# Mutations at the interface of a minibinder and a YdcH family protein

The surface that the binder covers is a helical stretch of a YdcH family protein from Psychrobacter, where a patch of valines and serines lies beside a run of charged side chains. The binder is a helical miniprotein of 74 residues. Every structure and binding effect described here is predicted by computation rather than measured.

Target sequence: MFHEHRDLISKLKSTDLYFQKMFDEHNKLDIEINKLENDVVKSVSREDEIDEMKRHKLALKEQIGRYLDEKSKDQ

Starting binder sequence: SEAARQAEIRLLRMKIRMKPRRRRQLRAMLQAAQASPGRGSPLTQADMRLYRSLMAYNVRKLPEHKARLAELLA

The predicted pose of the binder on its target:
């Protein structure tokens, strides 16, 4: 998905504030999930939290994908 | 939705695979705390209680995840 639109993503990250926020939120969730999963205690104690973050990350990925598909038609 | 179902299946499979590993890691941490010179301290005692609690949670959740996965695959 993301590699398919690499040039468009690079353009939108610098020119489209709405896109930048979605992309940044997706990346922030990815970093936070990895941090929690690398901690033995937190990976178990915050399992439900991590599951919710993964579902949110997926929803953002789908939203970003739809937005990229729409923007690719404008070109 | 099918994409959400497949994502849930992947999530459950990873959790089922990882739970025995996490339990072994928690057991090792508990054993190290039990053997440490600081074993008697309140902070070390709290850590040992936490590790035991998380191991119990981990054991309880594994069959729940397996049952949920079977439901999604049916």
């Amino acid at each position: 998905m993301f590699h398919e639109h690499r040039d468009l993503i690079s353009k939108l990250k610098s020119t489209d504030l709405y896109f930048q926020k979605m992309f940044d939120e997706h990346n922030k969730l990815d970093i936070e999930i990895n941090k929690l999963e690398n901690d033995v205690v937190k990976s178990v104690s915050r399992e439900d939290e991590i599951d919710e973050m993964k579902r949110h990350k997926l929803a953002l990925k789908e939203q970003i994908g739809r937005y990229l598909d729409e923007k690719s038609k404008d070109q | 939705s099918e994409a959400a179902r497949q994502a849930e299946i992947r999530l459950l499979r990873m959790k089922i695979r990882m739970k025995p590993r996490r339990r072994r890691q928690l057991r090792a941490m508990l054993q190290a705390a039990q053997a440490s010179p600081g074993r008697g301290s309140p902070l070390t005692q709290a850590d040992m209680r936490l590790y035991r609690s998380l191991m119990a949670y981990n054991v309880r959740k594994l069959p729940e995840h397996k049952a949920r996965l079977a439901e999604l695959l049916a």

At the start, Glu8, Lys15 and Lys19 on the binder's first helix form salt bridges with target Arg55, Asp51 and Glu47, respectively, and binder Leu11 rests against target Lys54. Further along, binder Arg22 reaches target Glu37, Ser43 and Val44, while binder Gln25, Leu26 and Met29 gather around target Val40. From the second helix, Tyr51, Leu54 and Tyr57 together cover target Val41, Val44, Ser45 and Glu47.

Each design mutates the baseline, meaning the best binder so far, and is compared with it.

## Leucine 54 to phenylalanine

Mutating leucine 54 to phenylalanine makes the modelled interaction much weaker. The leucine sits against target Val41, Val44 and Ser45, whereas the mutant cannot be placed reliably on the target. A rigid aromatic ring may fit this patch less well than a branched side chain.

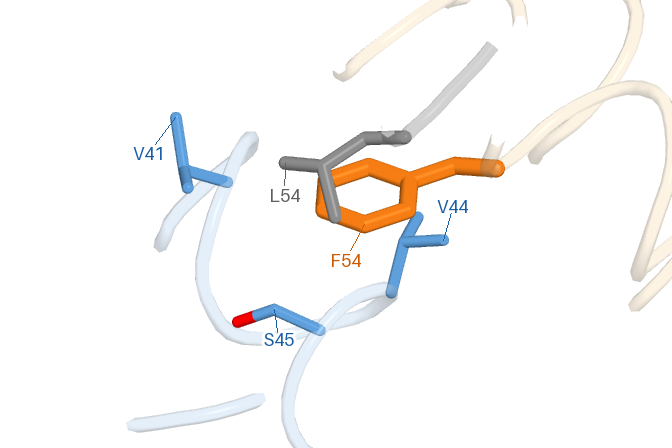
Leucine 54 to phenylalanine beside target Val41, Val44 and Ser45, with the old side chain gray, the new one orange and target residues blue. These views use one predicted model apiece and draw its polar contacts as dashes; a bond that most other predictions lack is treated as absent in the text.

## Lysine 19 to leucine and leucine 26 to arginine

With lysine 19 changed to leucine and leucine 26 to arginine, the modelled interaction weakens greatly. No dependable arrangement of the complex emerges. One mutation removes the charge that pairs with target Glu47, and the other puts a charge where leucine meets nonpolar target Val40. Either or both could be responsible.

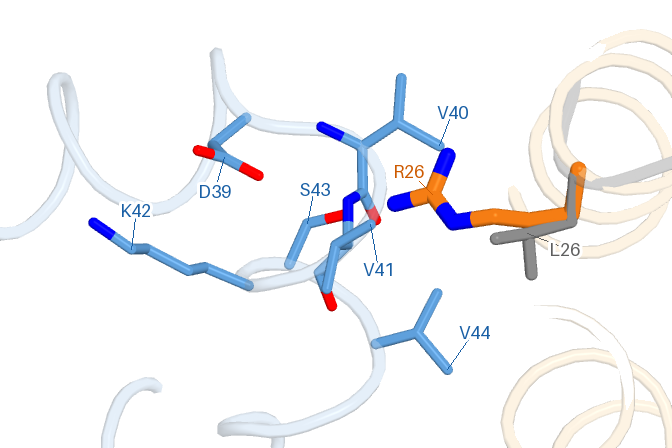
Leucine 26 to arginine, overlaid on the earlier design's pose, with target residues Asp39 through Val44.

## Lysine 61 to proline

Lysine 61 to proline gives a far weaker modelled interaction. The lysine only grazes target Glu47, and the proline makes no lasting contact. Elsewhere, binder Tyr57 loses its packing against target Val44 and its hydrogen bond to Glu47, and binder Glu8 loses its salt bridge. Proline lacks a backbone amide hydrogen, so it probably distorts the second helix and displaces its neighbours.

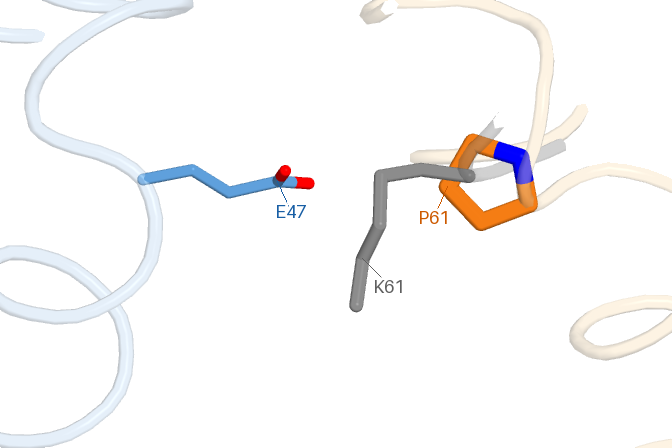
Lysine 61 to proline, with target Glu47.

## Methionine 29 to glutamate and tyrosine 57 to leucine

The modelled interaction weakens sharply when methionine 29 to glutamate is combined with tyrosine 57 to leucine. In the baseline, the methionine lies against target Val40 and the tyrosine against target Val44 and Glu47; the mutant's position is too uncertain to assign contacts. Burying a carboxylate against valine could be costly, although this design cannot separate the mutations.

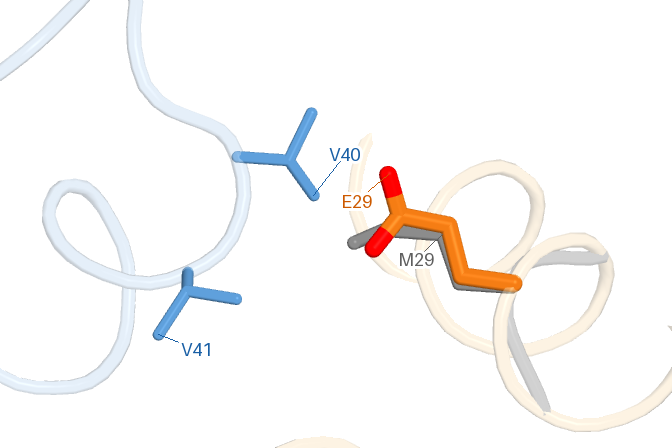
Methionine 29 to glutamate, superimposed on the earlier design's pose, near target Val40 and Val41.

## Arginine 22 to glutamine

Changing arginine 22 to glutamine makes the modelled interaction stronger, and this design replaces the starting binder as the baseline. The arginine hydrogen-bonds to target Ser43 and the backbone of Glu37, and leans on Val44. Glutamine gives up the backbone bond, keeps the other contacts and adds packing against target Val40. Binder Lys15 also gains a salt bridge to target Glu47. A shorter, neutral amide plausibly suits a site where serine lies among valines.

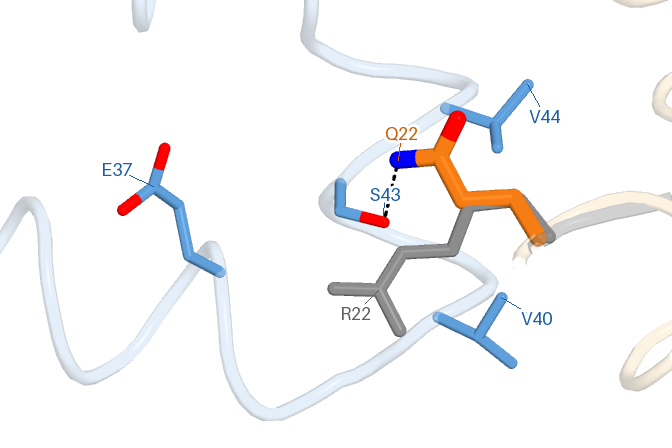
Arginine 22 to glutamine among target Glu37, Val40, Ser43 and Val44.

## Leucine 50 to glutamate and leucine 54 to alanine

Together, leucine 50 to glutamate and leucine 54 to alanine weaken the modelled interaction. Binder Leu50 hardly reaches target Val41, while the glutamate lies along target Val41, Lys42 and Ser45, hydrogen-bonds to that serine and pairs with target Arg46. The alanine retains target Val44 and Ser45 but loses Val41. Other contacts shift, with binder Leu26 gaining packing and binder Gln22 leaving target Val40. The new polar contacts may not repay the loss of leucine's nonpolar bulk.

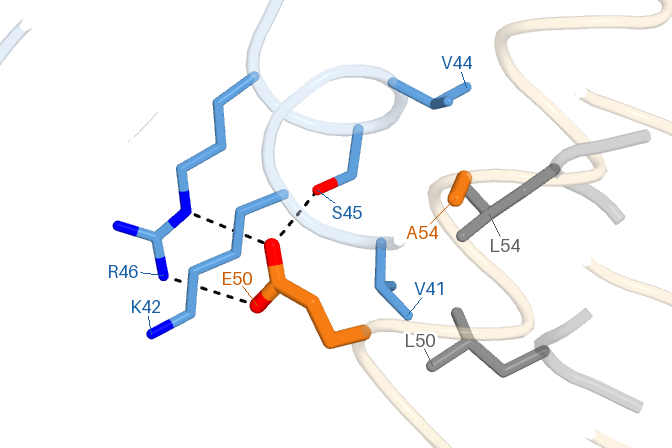
Leucine 54 to alanine and leucine 50 to glutamate, with target Val41, Lys42, Val44, Ser45 and Arg46.

## Leucine 54 to phenylalanine and lysine 61 to alanine

Pairing leucine 54 to phenylalanine with lysine 61 to alanine yields a weaker modelled interaction. The ring meets target Val44 and Ser45 but misses Val41, and the alanine lacks the lysine's faint contact with target Glu47. The first helix picks up contacts elsewhere, but binder Met29 and Tyr57 come away from target Val40 and Val44, respectively. This suggests a poorer seating on the valines.

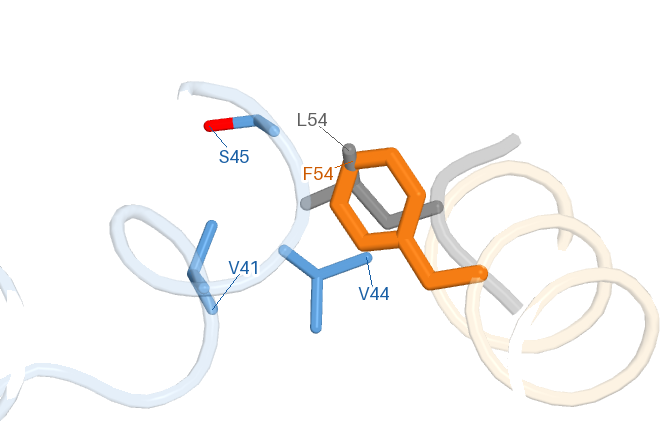
Leucine 54 to phenylalanine, with target Val41, Val44 and Ser45.

## Methionine 14 to histidine and histidine 65 to aspartate

The design carrying methionine 14 to histidine and histidine 65 to aspartate has a stronger modelled interaction, and both mutations join Gln22 in the baseline. The methionine has no persistent partner, whereas the new histidine hydrogen-bonds to target Glu37. At binder position 65, a hydrogen bond to target Glu47 gives way to a negative charge near that same carboxylate, which would ordinarily be unfavourable. The contacts thus explain the gain only in part, and neither mutation can be credited alone.

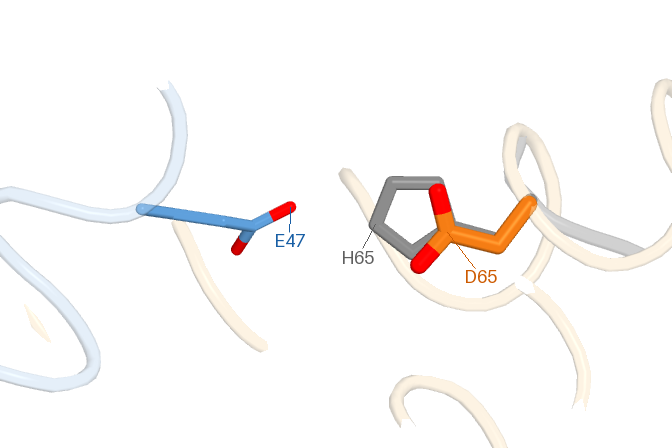
Histidine 65 to aspartate near target Glu47.

## Asparagine 58 to leucine

Asparagine 58 to leucine leaves the modelled interaction about as strong as before and is not carried forward. The asparagine merely brushes target Val44, while leucine settles against it. The pairing is chemically reasonable, but may add little where binder Gln22, Leu54 and Tyr57 already cover the valine. Binder Lys15 also loses its salt bridge to target Glu47, possibly offsetting any gain.

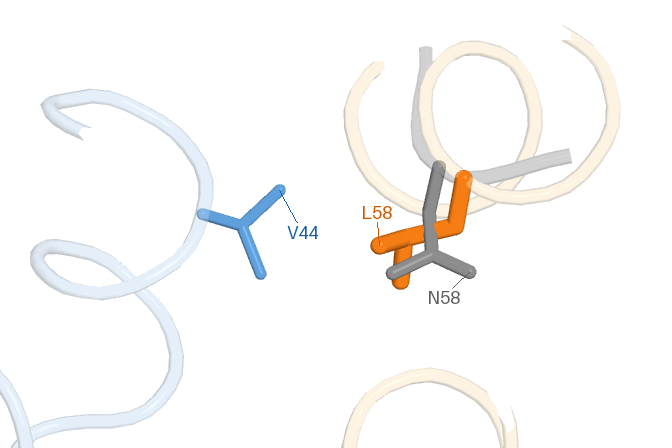
Asparagine 58 to leucine beside target Val44.

## Tyrosine 57 to leucine

The modelled interaction is essentially unchanged by tyrosine 57 to leucine, so the baseline keeps tyrosine. The ring lies against target Val44 and Glu47, whereas leucine only skims Val44. Binder His14 loses its hydrogen bond, but binder Lys61 forms salt bridges with target Glu47 and Asp48, which may compensate. This tolerance casts suspicion on binder Glu29 in the earlier paired design, although the baseline has since changed.

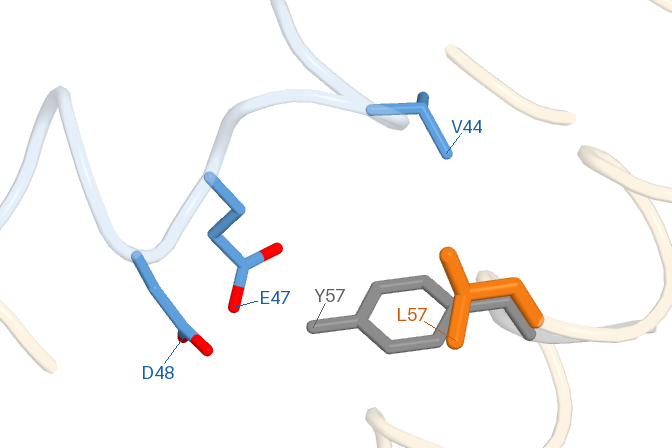
Tyrosine 57 to leucine, with target Val44, Glu47 and Asp48.

## Leucine 50 to isoleucine

Mutating leucine 50 to isoleucine makes no appreciable difference to the modelled interaction, and the baseline stands. Both isomers make only glancing contact with target Val41, so moving the branch point probably changes little at this edge of the interface.

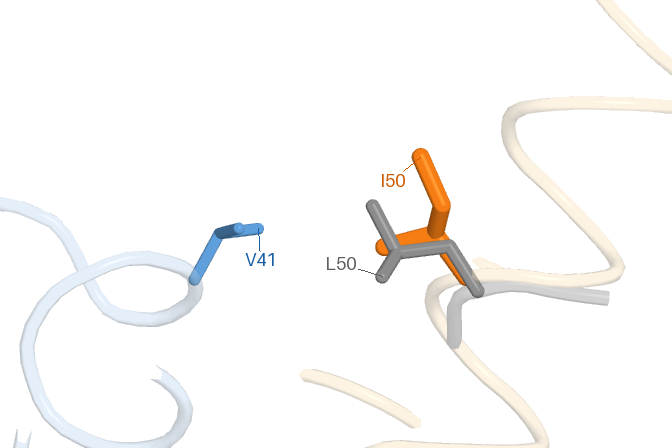
Leucine 50 to isoleucine near target Val41.

## Tyrosine 51 to tryptophan

With tyrosine 51 to tryptophan, the modelled interaction holds steady, and the mutation is not retained. Tyrosine rests on target Val41, while the larger indole scarcely touches it. That contact appears to contribute little, perhaps because binder Leu54 covers the same valine.

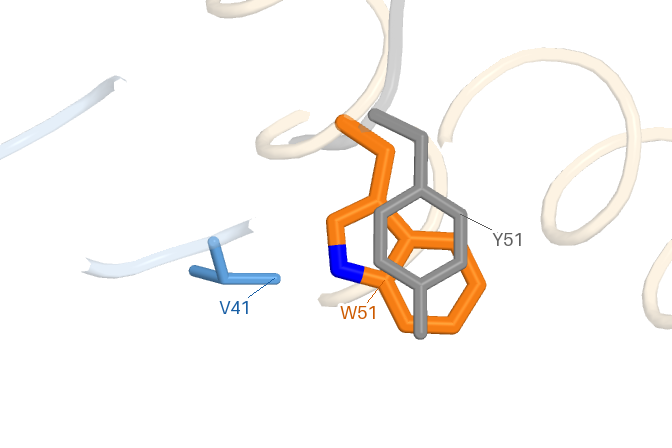
Tyrosine 51 to tryptophan beside target Val41.

## Histidine 14 to phenylalanine

Histidine 14 to phenylalanine produces a modelled interaction of similar strength, and histidine stays. Its hydrogen bond to target Glu37 is replaced by packing of the phenyl ring against the same residue. The hydrogen bond therefore seems dispensable, at least when another ring occupies the space.

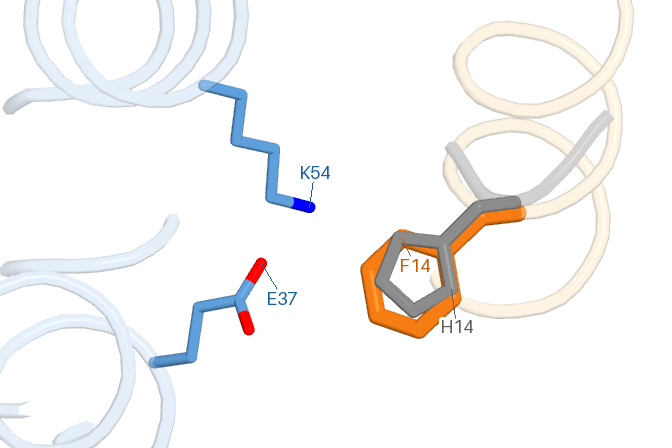
Histidine 14 to phenylalanine, with target Glu37 and Lys54.

## Lysine 15 to arginine and leucine 54 to phenylalanine

Combining lysine 15 to arginine with leucine 54 to phenylalanine makes the modelled interaction far weaker. The lysine bridges target Glu47 and Asp51, while arginine bridges Asp48 and Asp51 and still lies against Glu47. Phenylalanine here keeps the leucine's partners, so the contacts do not readily explain so large a loss. Every design containing binder Phe54 has fared worse, which suggests a poor fit for the ring, but the arginine may also contribute.

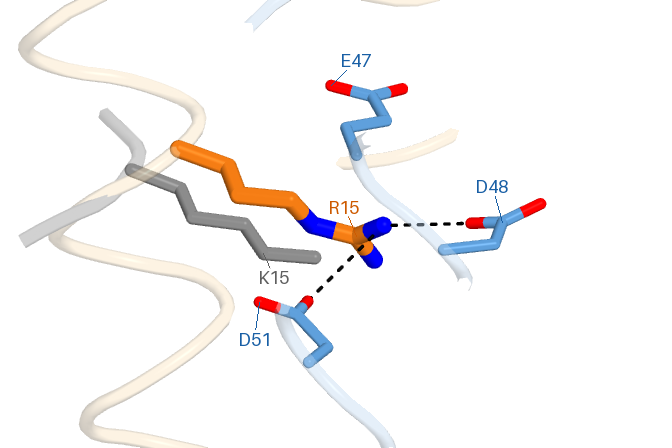
Lysine 15 to arginine among target Glu47, Asp48 and Asp51.

## Arginine 60 to tryptophan

Changing arginine 60 to tryptophan greatly weakens the modelled interaction. The arginine, on the second helix, has no stable contact with the target, yet the mutant cannot be positioned with any certainty. Interface contacts do not explain this result. An effect on the binder's own fold is one possibility.

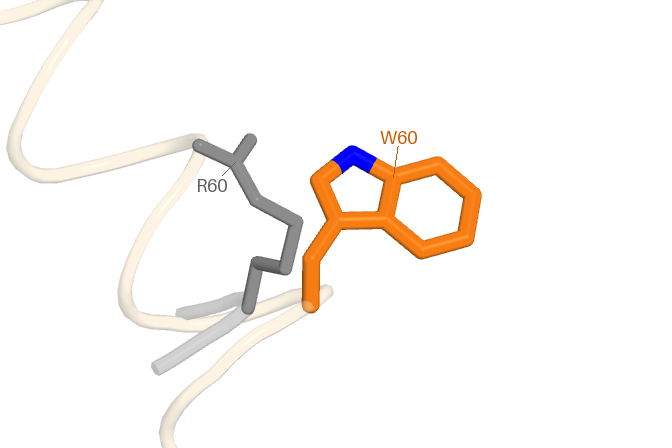
Arginine 60 to tryptophan, overlaid on the earlier design's pose, with no target residue near enough to draw.

## Leucine 11 to asparagine

Leucine 11 to asparagine strengthens the modelled interaction and enters the baseline. By this stage the leucine rests against target Asp51, a nonpolar group beside a charged one. Asparagine hydrogen-bonds to target Asp51 and Lys54 and also lies against the lysine. Its amide can both donate and accept hydrogen bonds, which probably suits these oppositely charged neighbours. The gain comes even though binder Glu8 loses its salt bridge to target Arg55 and binder Lys15 its packing against target Asp51.

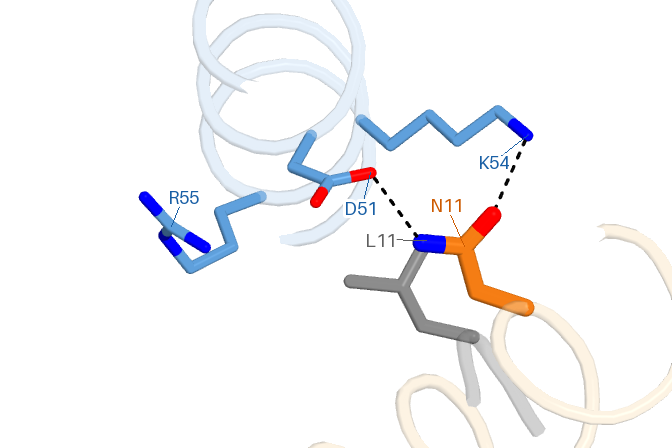
Leucine 11 to asparagine, with target Asp51, Lys54 and Arg55.

## Asparagine 11 to glutamine

The modelled interaction gets weaker on mutating asparagine 11 to glutamine, so asparagine remains. Glutamine still touches target Lys54 but loses the hydrogen bonds to it and to Asp51. Around target Glu47, binder Tyr57 gains a hydrogen bond while binder Lys15 loses its salt bridge. The extra methylene probably carries the amide out of register with its partners.

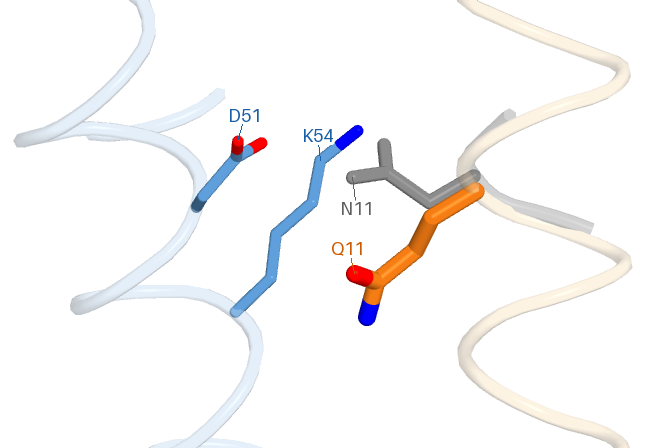
Asparagine 11 to glutamine beside target Asp51 and Lys54.

## The resulting binder and the target's preferences

The best design overall carries leucine 11 to asparagine, methionine 14 to histidine, arginine 22 to glutamine and histidine 65 to aspartate. Its modelled interaction is much stronger than that of the starting binder, and its interface is predicted with confidence.

Final binder sequence: SEAARQAEIRNLRHKIRMKPRQRRQLRAMLQAAQASPGRGSPLTQADMRLYRSLMAYNVRKLPEDKARLAELLA

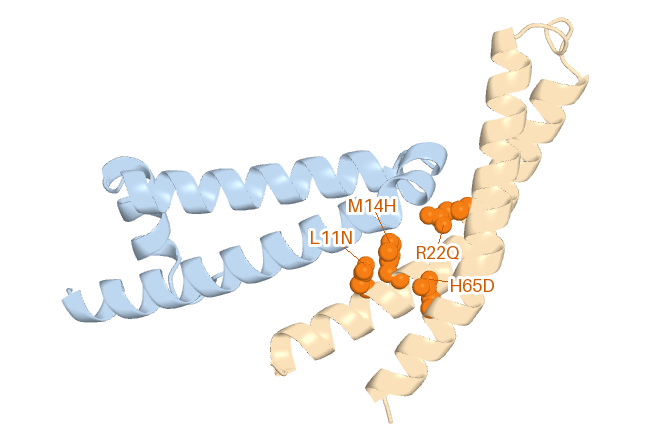
The whole final complex, with the target pale blue, the binder pale orange and side chains that differ from the start as orange spheres.

Over the target's Val40, Val41 and Val44, the predictions favour uncharged side chains of moderate size. Binder Leu54 is best kept, since every design with phenylalanine or alanine there does worse. Binder Gln25, Leu26 and Met29 cover target Val40, and the paired mutations that put a charge at position 26 or 29 fare badly. At binder position 22, glutamine is preferred to arginine, meeting the valines while hydrogen-bonding to target Ser43.

Along the charged stretch, the predictions favour polar partners of suitable reach: binder Lys15 and Lys19 facing the acidic patch of target Glu47 and Asp51, and asparagine, rather than leucine or glutamine, at binder position 11. Binder His14 and Asp65 are supported only as a pair, with phenylalanine serving about as well at position 14.

The nonpolar replacements tried singly at binder positions 50, 51, 57 and 58 are tolerated but bring no predicted gain. Proline at binder position 61 and tryptophan at position 60 are strongly disfavoured, even though the residues they replace make little or no contact with the target.